# Fitting a nanobody to a sterol carrier protein

How does a binder cover a greasy surface without stranding the charges scattered across it? That is the problem at this largely helical site on the sterol carrier protein from Sulfobacillus, where nonpolar, acidic and basic side chains lie close together. All structures and outcomes here are computed predictions, untested by experiment.

Target sequence: MNLEDILSRFVDQCNNNQRLQEMNRDWTRRIQLVADDAPVRYWIRSEAGQLTAGRGELDGVDLEVRAPLAILEGVFSGAMSPTEPYNAGDLMVRGHQDDVMRLDIITLLIWGE

Starting nanobody: EVQLVESGGGLVQPGGSLTLSCAASGFTFSNNFMAWYRQAPGKKRELVAGIYTERLIVYMDSVKGRFTISRDNAKNSVYLQMNSLRAEDTAVYYCARRAPRWGPSSGSYISWGQGTLVTVSS

Predicted starting complex, target first:
Amino acid sequence: MNLEDILSRFVDQCNNNQRLQEMNRDWTRRIQLVADDAPVRYWIRSEAGQLTAGRGELDGVDLEVRAPLAILEGVFSGAMSPTEPYNAGDLMVRGHQDDVMRLDIITLLIWGE
Amino acid sequence: EVQLVESGGGLVQPGGSLTLSCAASGFTFSNNFMAWYRQAPGKKRELVAGIYTERLIVYMDSVKGRFTISRDNAKNSVYLQMNSLRAEDTAVYYCARRAPRWGPSSGSYISWGQGTLVTVSS
């Protein structure tokens, strides 16, 4: 399963969660995912409580997540916590702290503690 | 050291109200998601309500409209106002803090208080 398929499943899980839809209703954000070890970029958009994902670059990026492709796949599939690669410097996040926290709470509500 | 101290539990009749309080120390309060969980006998601990800012508040479906979570960052405190209490709300209520997993961690990213018992009984 490649990152594009993983992101499609991730946004479907979010969109099927009523609490997430309510929580994200007024959260309009553009998230860029950058693979350090491949010439590809992906994105996640939040608008009106719905998430979408795709391949390519976005204008007006609010949050950027940068890591090797395997780490992006692990984190967004729920197989890996972002903490260890973040502490190791293999995963980098750029954006407002409130948006980073919201992404973390989204994953809490999908995959649990 | 992270410390979370709950208070405000007790015995209340159905339809009554209680306010739970949690005093926090040992971490940067304003950048942590604060939550109330509860555990009824024989059940798993479950998220009741959580708050980061006024724009990031979650409630479990069965308490929405009856419970209100709030925080006071100046006092390092989080509150749960519980109204229209029902027998099914009987549980030990735990204050919890959740550090972001997308950042530095020197320990567990979730910490728990000791719990405060709420009993709803006629």
């Amino acid at each position: 399963m490649n990152l594009e398929d993983i992101l499609s499943r991730f946004v479907d899980q979010c969109n099927n969660n009523q609490r997430l839809q309510e929580m994200n209703r007024d959260w309009t954000r553009r998230i860029q995912l950058v693979a350090d070890d491949a010439p590809v970029r992906y994105w996640i958009r939040s608008e009106a409580g719905q998430l979408t994902a795709g391949r390519g670059e976005l204008d007006g990026v609010d949050l950027e997540v940068r890591a090797p492709l395997a780490i992006l796949e692990g984190v967004f599939s729920g197989a890996m916590s972002p903490t260890e690669p973040y502490n190791a410097g293999d995963l980098m996040v750029r954006g407002h702290q409130d948006d980073v926290m919201r992404l973390d709470i989204i994953t809490l509500l999908i995959w649990g503690e | 050291e992270v410390q979370l101290v709950e208070s405000g539990g007790g015995l209340v009749q159905p339809g009554g109200s209680l306010t739970l309080s949690c005093a926090a120390s040992g971490f940067t309060f304003s950048n942590n998601f604060m939550a109330w969980y509860r555990q009824a006998p024989g059940k798993k601990r479950e998220l009741v309500a959580g708050i980061y800012t006024e724009r990031l508040i979650v409630y479990m479906d069965s308490v929405k409209g009856r419970f209100t979570i709030s925080r006071d960052n100046a006092k390092n405190s989080v509150y749960l106002q519980m109204n229209s209490l029902r027998a099914e709300d009987t549980a030990v209520y735990y204050c919890a803090r959740r550090a972001p997993r997308w950042g530095p961690s020197s320990g567990s990213y979730i910490s728990w208080g000791q719990g405060t018992l709420v009993t709803v009984s006629s």

Numbering runs sequentially along each chain, not by an antibody scheme. Each round mutates the best design so far and is judged against it.

## Arg98→Pro + Gly103→Tyr

In the binder's CDR3 loop, Arg98 forms salt bridges with target Asp104 and Glu113 and rests against Leu108, while Gly103 grazes target Tyr86 and Asn87. What happens with proline and tyrosine in their places?

The predicted effect is negative, and both are dropped. Pro98 loses the salt bridges, while Tyr103 meets target Met101. Lost charge pairing or a stiffer loop could be responsible.

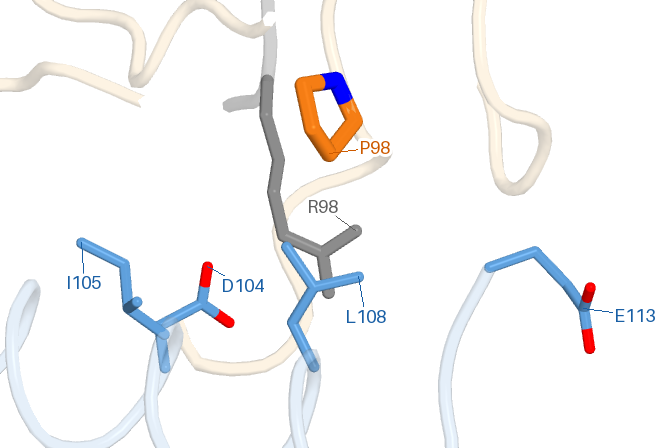
Arg98→Pro near target Asp104, Leu108 and Glu113, with the old side chain gray, the new one orange and target residues blue. These views use one predicted model apiece and draw its polar contacts as dashes; the text counts only contacts that most of the models share.

## Val58→Asp + Pro100→Asn

Val58 in CDR2 lies against target Met23, and Pro100 in CDR3 against target Met101. How do polar replacements fare?

The predicted effect is strongly positive, and both carry forward. Each keeps its methionine contact, and Asp58 adds a salt bridge to target Arg19, which also hydrogen-bonds to the backbone of binder Leu47. The new charge pair is a likely contributor, though neither mutation is tested alone.

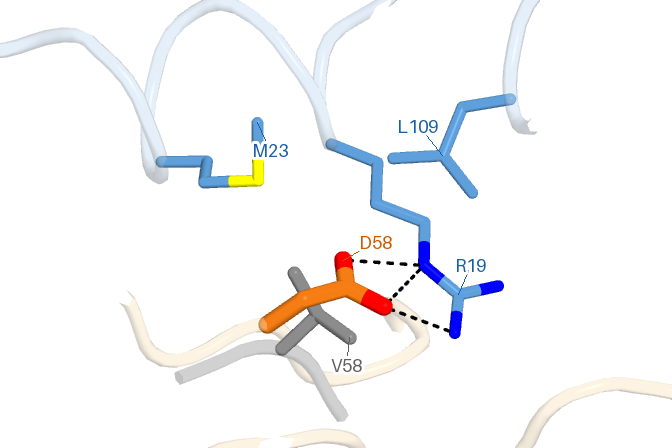
Val58→Asp with target Arg19, Met23 and Leu109.

## Thr53→Ala + Trp102→Met

Thr53 in CDR2 skims target Asp98. Trp102 in CDR3 occupies a pocket lined by target residues including Val65, Val75, Phe76, Pro82, Leu91, Val93 and Leu103. Can alanine and methionine stand in?

Their predicted effect is strongly negative, so neither stays. Ala53 has no stable partner, and Met102 reaches only part of the lining. A flexible chain probably fills this pocket less well than a broad ring.

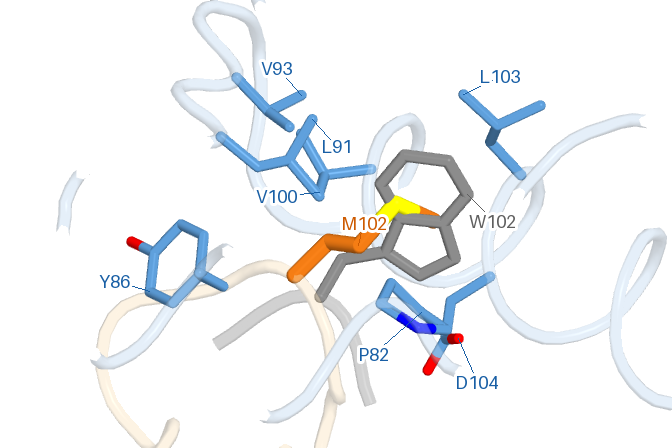
Trp102→Met among target Pro82, Leu91, Val93 and Leu103.

## Arg98→His + Trp102→Phe

Binder Arg98 pairs with target Glu113 and touches Leu108, while binder Trp102 fills the pocket. What do histidine and phenylalanine do here?

The predicted effect is roughly neutral, leaving the best design so far unchanged. His98 keeps target Leu108 but lacks the salt bridge, and Phe102 still reaches target Val75, Pro82, Val93 and Leu103. A smaller nonpolar ring seems tolerable, although the mutations could offset each other.

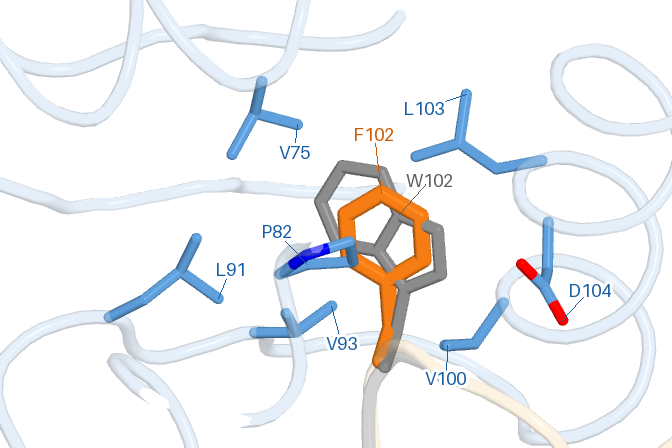
Trp102→Phe among target Val75, Pro82, Val93 and Leu103.

## Arg101→Gln + Trp102→Asn

Beside the pocket-filling Trp102, binder Arg101 makes a salt bridge to target Asp104 and hydrogen bonds to Thr83 and Thr107. What if both binder residues become amides?

The pair is rejected, with a strongly negative predicted effect. The binder shifts, leaving Gln101 against target Tyr86 and Asn102 bonded to the backbone of target Gly95. These contacts apparently cannot replace the polar network and the buried ring.

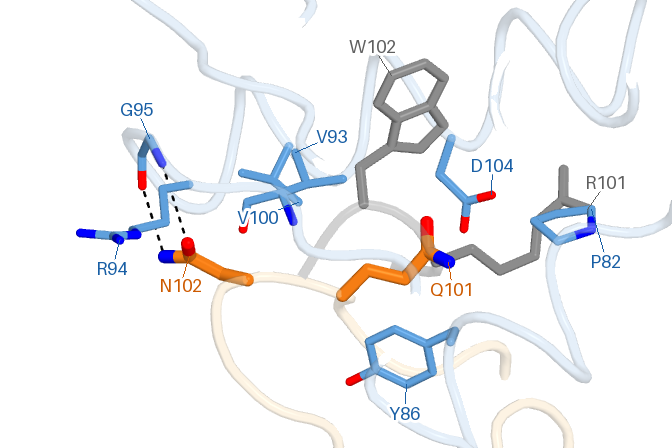
Arg101→Gln + Trp102→Asn near target Tyr86, Gly95 and Asp104, with the old binder laid onto the new pose.

## Phe33→Val + Trp102→Val

Phe33 in CDR1 covers target Met101 and Ile105, and binder Trp102 sits in the pocket. Is valine, also nonpolar, enough at both positions?

The predicted effect is strongly negative, and the valines are discarded. The binder can no longer be placed reliably on the target. Size and shape probably matter alongside greasiness, though the blame cannot be divided.

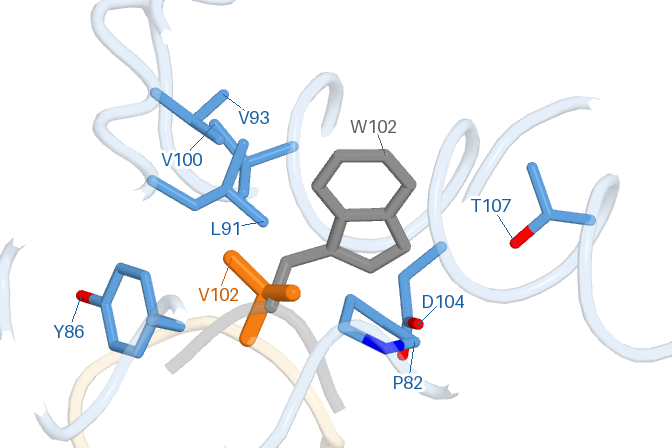
Trp102→Val with target Pro82, Leu91, Val93 and Val100.

## Asn31→Met + Asn32→Leu

Both CDR1 asparagines brush target Met101, and Asn31 also brushes target Gln97. What comes of making this fringe hydrophobic?

A strongly negative predicted effect rules the pair out. Met31 remains marginal, Leu32 finds no lasting partner, and binder Leu47 and Asp58 lose packing against target Arg19. These modest changes do not explain so large a setback.

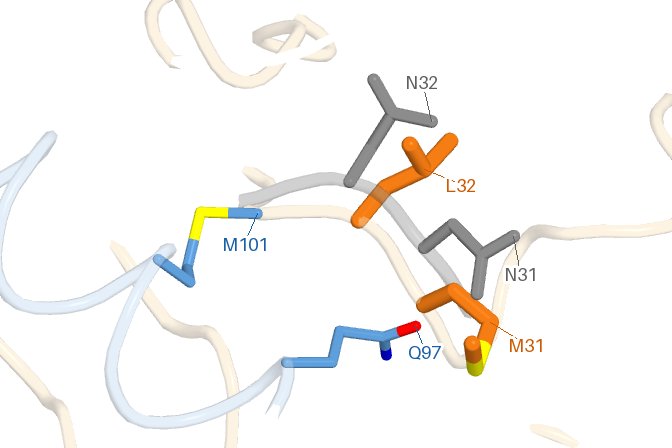
Asn31→Met + Asn32→Leu beside target Gln97 and Met101.

## Ile57→Tyr + Trp102→Lys

Ile57 in CDR2 only just reaches target Met23, whereas binder Trp102 is surrounded by the pocket. How do a tyrosine and a lysine change things?

The predicted effect is strongly negative, and neither is kept. The binder moves, with Tyr57 hydrogen-bonding to target Arg19 and Lys102 to the backbone of target Gly95. Most pocket contacts vanish, plausibly because burying a charge among nonpolar residues is costly.

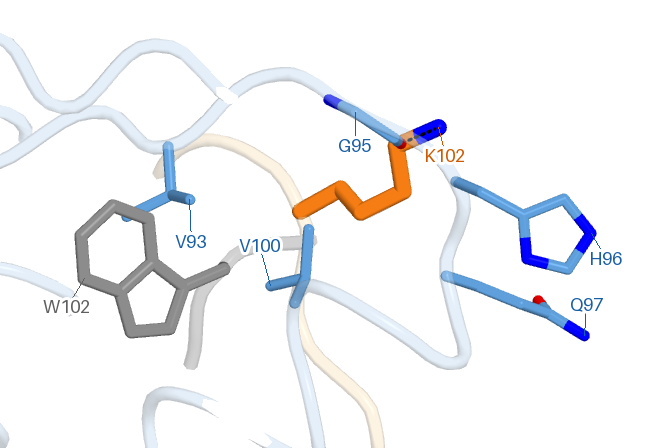
Trp102→Lys near target Gly95, Gln97 and Val100, with the old binder laid onto the new pose.

## Phe33→Val + Trp102→His

Binder Phe33 lies over target Met101 and Ile105, with binder Trp102 in the pocket. What if valine at the first position is paired with histidine's ring at the second?

This is also set aside, its predicted effect strongly negative. No dependable binding arrangement emerges. Histidine may be too small and polar, but Phe33→Val is common to both rounds that have ended this way and is equally suspect.

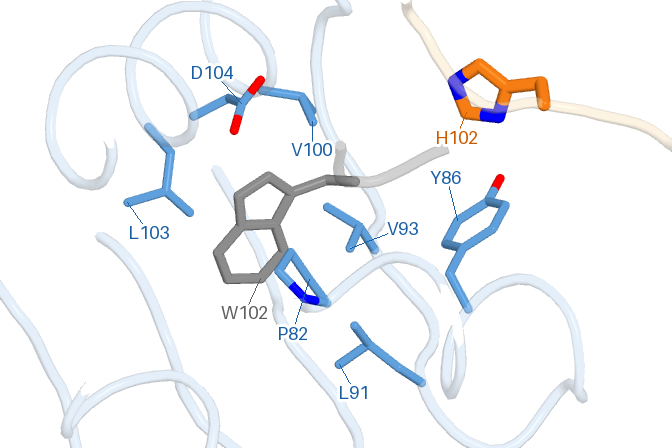
Trp102→His among target Pro82, Leu91 and Val93, with the variant laid onto the earlier design's pose.

## Asn100→Arg + Gly103→Phe

In CDR3, Asn100 leans on target Met101, and Gly103 skims target Tyr86 and Asn87. What does extra bulk bring?

It brings a negative predicted effect and is not retained. Arg100 keeps the methionine contact and adds a hydrogen bond to target Gln97, while Phe103 gains nothing. Both pairs replacing Gly103 fare worse, so the loop may need glycine's flexibility.

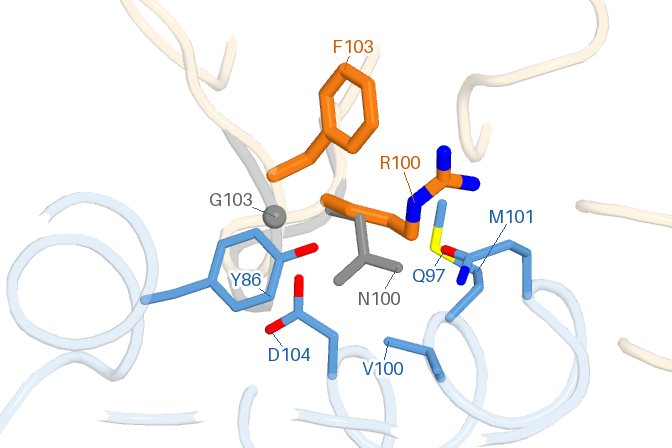
Asn100→Arg + Gly103→Phe near target Tyr86, Gln97 and Met101.

## Thr53→Asn + Arg55→Ser

In CDR2, Thr53 hardly reaches target Asp98, and Arg55 bonds through its backbone to target Arg102. How do asparagine and serine compare?

Their predicted effect is positive, and both join the best design so far. Binder Asn53 and Tyr52 now hydrogen-bond to target Asp98, and Ser55 preserves the backbone bond. The added bonds may help, as may removing a positive charge near target Arg102.

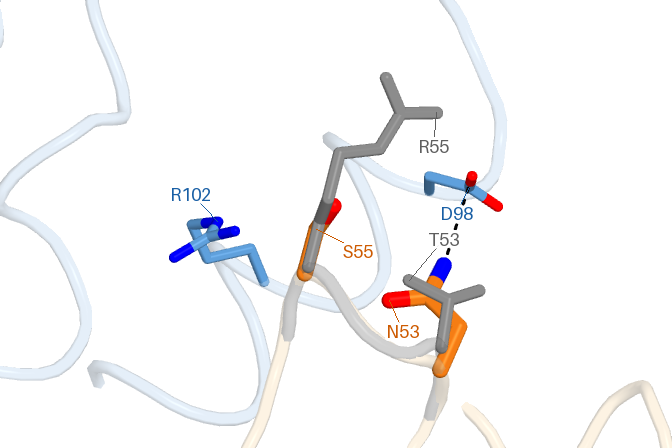
Thr53→Asn + Arg55→Ser with target Asp98 and Arg102.

## Asn53→Asp + Pro104→Trp

Binder Asn53 hydrogen-bonds to target Asp98, and Pro104 in CDR3 rests on target Tyr86. What follows from introducing an acid and a large ring?

The predicted effect is negative, so both are reversed. Asp53 puts a negative charge beside target Asp98, and Trp104 contacts target Asn87 instead of Tyr86. Repulsion is a plausible cause, though losing proline's rigidity may contribute.

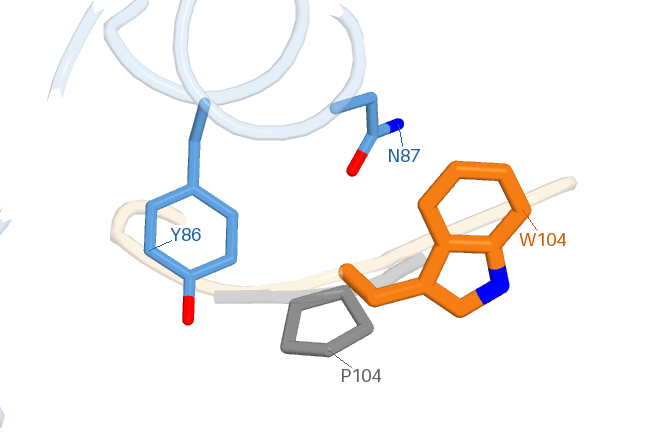
Pro104→Trp beside target Tyr86 and Asn87.

## Asn32→Phe + Asp58→Gly

Binder Asn32 grazes target Met101, while binder Asp58 pairs with target Arg19 and touches Leu109. What happens when one grows and the other shrinks?

With a negative predicted effect, this pair is left behind. Neither new residue holds a stable contact, and binder Leu47 loses its bond to target Arg19. That supports, without isolating, a role for the salt bridge.

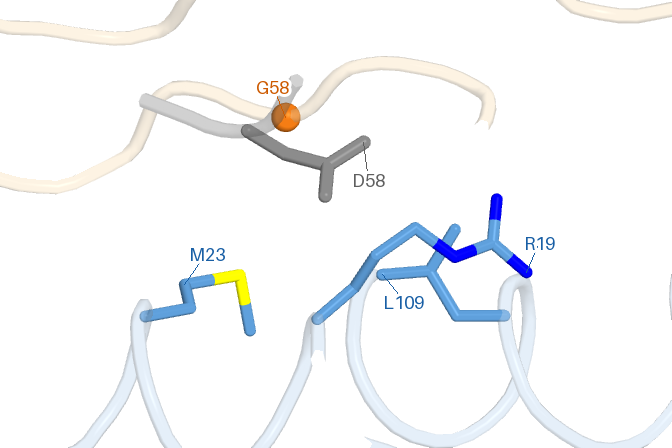
Asp58→Gly with target Arg19, Met23 and Leu109.

## Leu56→Tyr + Ile57→Val

Leu56 in CDR2 nestles among target Met23, Met101 and Arg102, while its neighbor Ile57 brushes target Met23. How do tyrosine and valine fit?

The predicted effect is strongly negative, and the originals remain. With no trustworthy placement of the binder, contacts cannot supply a reason. Tyrosine may be too bulky for leucine's niche.

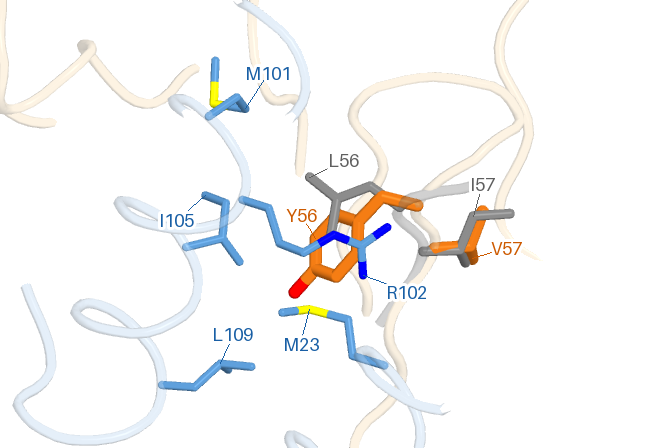
Leu56→Tyr + Ile57→Val near target Met23, Met101 and Arg102, with the variant laid onto the earlier design's pose.

## Arg98→His + Ile110→Ser

In CDR3, Arg98 forms salt bridges with target Asp104 and Glu113 and touches Leu108, and Ile110 lies against target Glu113. What do histidine and serine offer?

The predicted effect is positive, and both are adopted. Each hydrogen-bonds to target Glu113, which loses its bond to binder Tyr37, and binder Phe33 gains contact with target Leu108. Serine probably suits an acidic neighbor better than isoleucine does, but the credit belongs to the pair.

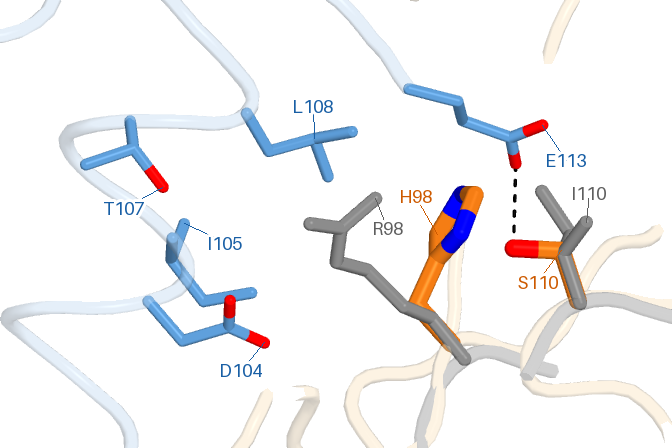
Arg98→His + Ile110→Ser with target Asp104, Leu108 and Glu113.

## Phe33→Thr + Tyr52→His

Binder Phe33 now covers target Ile105 and Leu108. Tyr52 in CDR2 hydrogen-bonds to target Asp98 and lies on Met101. Can smaller polar residues serve?

The predicted effect is strongly negative, and neither carries forward. The binder's position becomes uncertain, perhaps because too much aromatic packing against the target helix is lost.

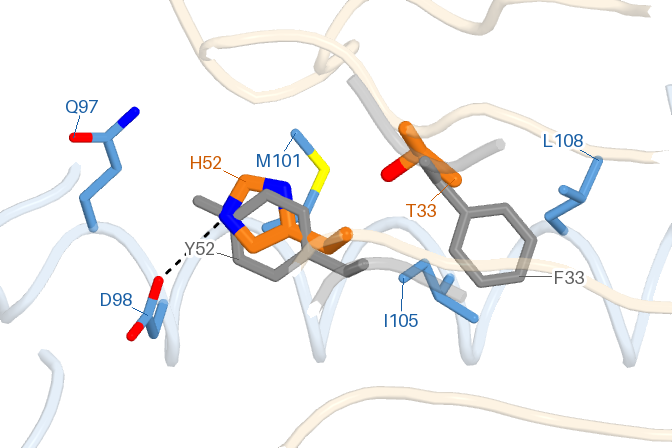
Phe33→Thr + Tyr52→His near target Asp98, Met101, Ile105 and Leu108.

## Asn31→His + Tyr52→Trp

Binder Asn31 hydrogen-bonds to target Gln97, and binder Tyr52 engages target Asp98 and Met101. What if both grow larger?

The predicted effect is about neutral, so the best design so far stands. His31 loses its hydrogen bond, but Trp52 keeps both partners. Tryptophan seems able to do tyrosine's job, combining a broad ring with a hydrogen-bond donor.

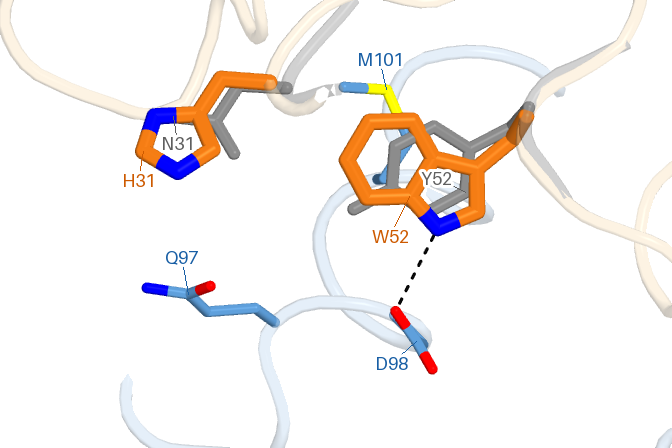
Asn31→His + Tyr52→Trp with target Gln97, Asp98 and Met101.

## What this target wants from a binder

The best design overall carries Thr53→Asn + Arg55→Ser + Val58→Asp + Arg98→His + Pro100→Asn + Ile110→Ser. Against the start, the predicted effect is strongly positive, and the interface is modelled with confidence.

Final sequence: EVQLVESGGGLVQPGGSLTLSCAASGFTFSNNFMAWYRQAPGKKRELVAGIYNESLIDYMDSVKGRFTISRDNAKNSVYLQMNSLRAEDTAVYYCARHANRWGPSSGSYSSWGQGTLVTVSS

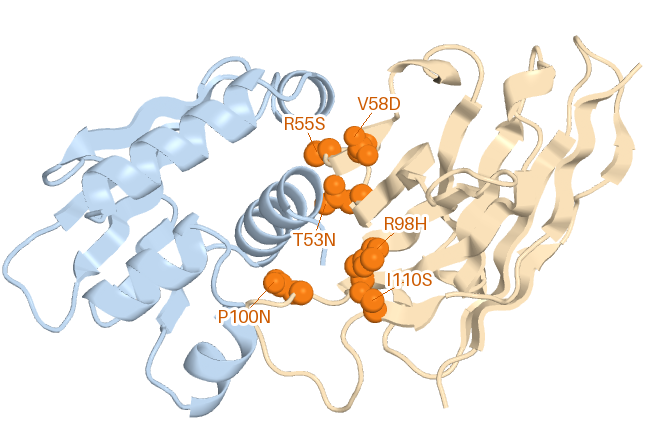
The final complex, with the target pale blue, the binder pale orange and side chains that differ from the start as orange spheres.

The predictions favor a large, mostly nonpolar ring at binder position 102: tryptophan, or possibly phenylalanine. Beside it, binder Arg101 ties CDR3 to target Thr83, Asp104 and Thr107. Binder Phe33, Leu56 and a large hydrogen-bonding aromatic at position 52 cover the target helix bearing Met101, Ile105 and Leu108.

Around this core, they favor matched polar partners: an acid at binder position 58 for target Arg19, a neutral donor at 53 for target Asp98, and hydrogen-bonding side chains at 98 and 110 for target Glu113.

Because mutations come in pairs, individual cautions are inferences. The predictions disfavor small, flexible or polar side chains at binder position 102, shrinking Phe33, enlarging Leu56 or Gly103, an acid at 53, and hydrophobic replacements at 31 and 32.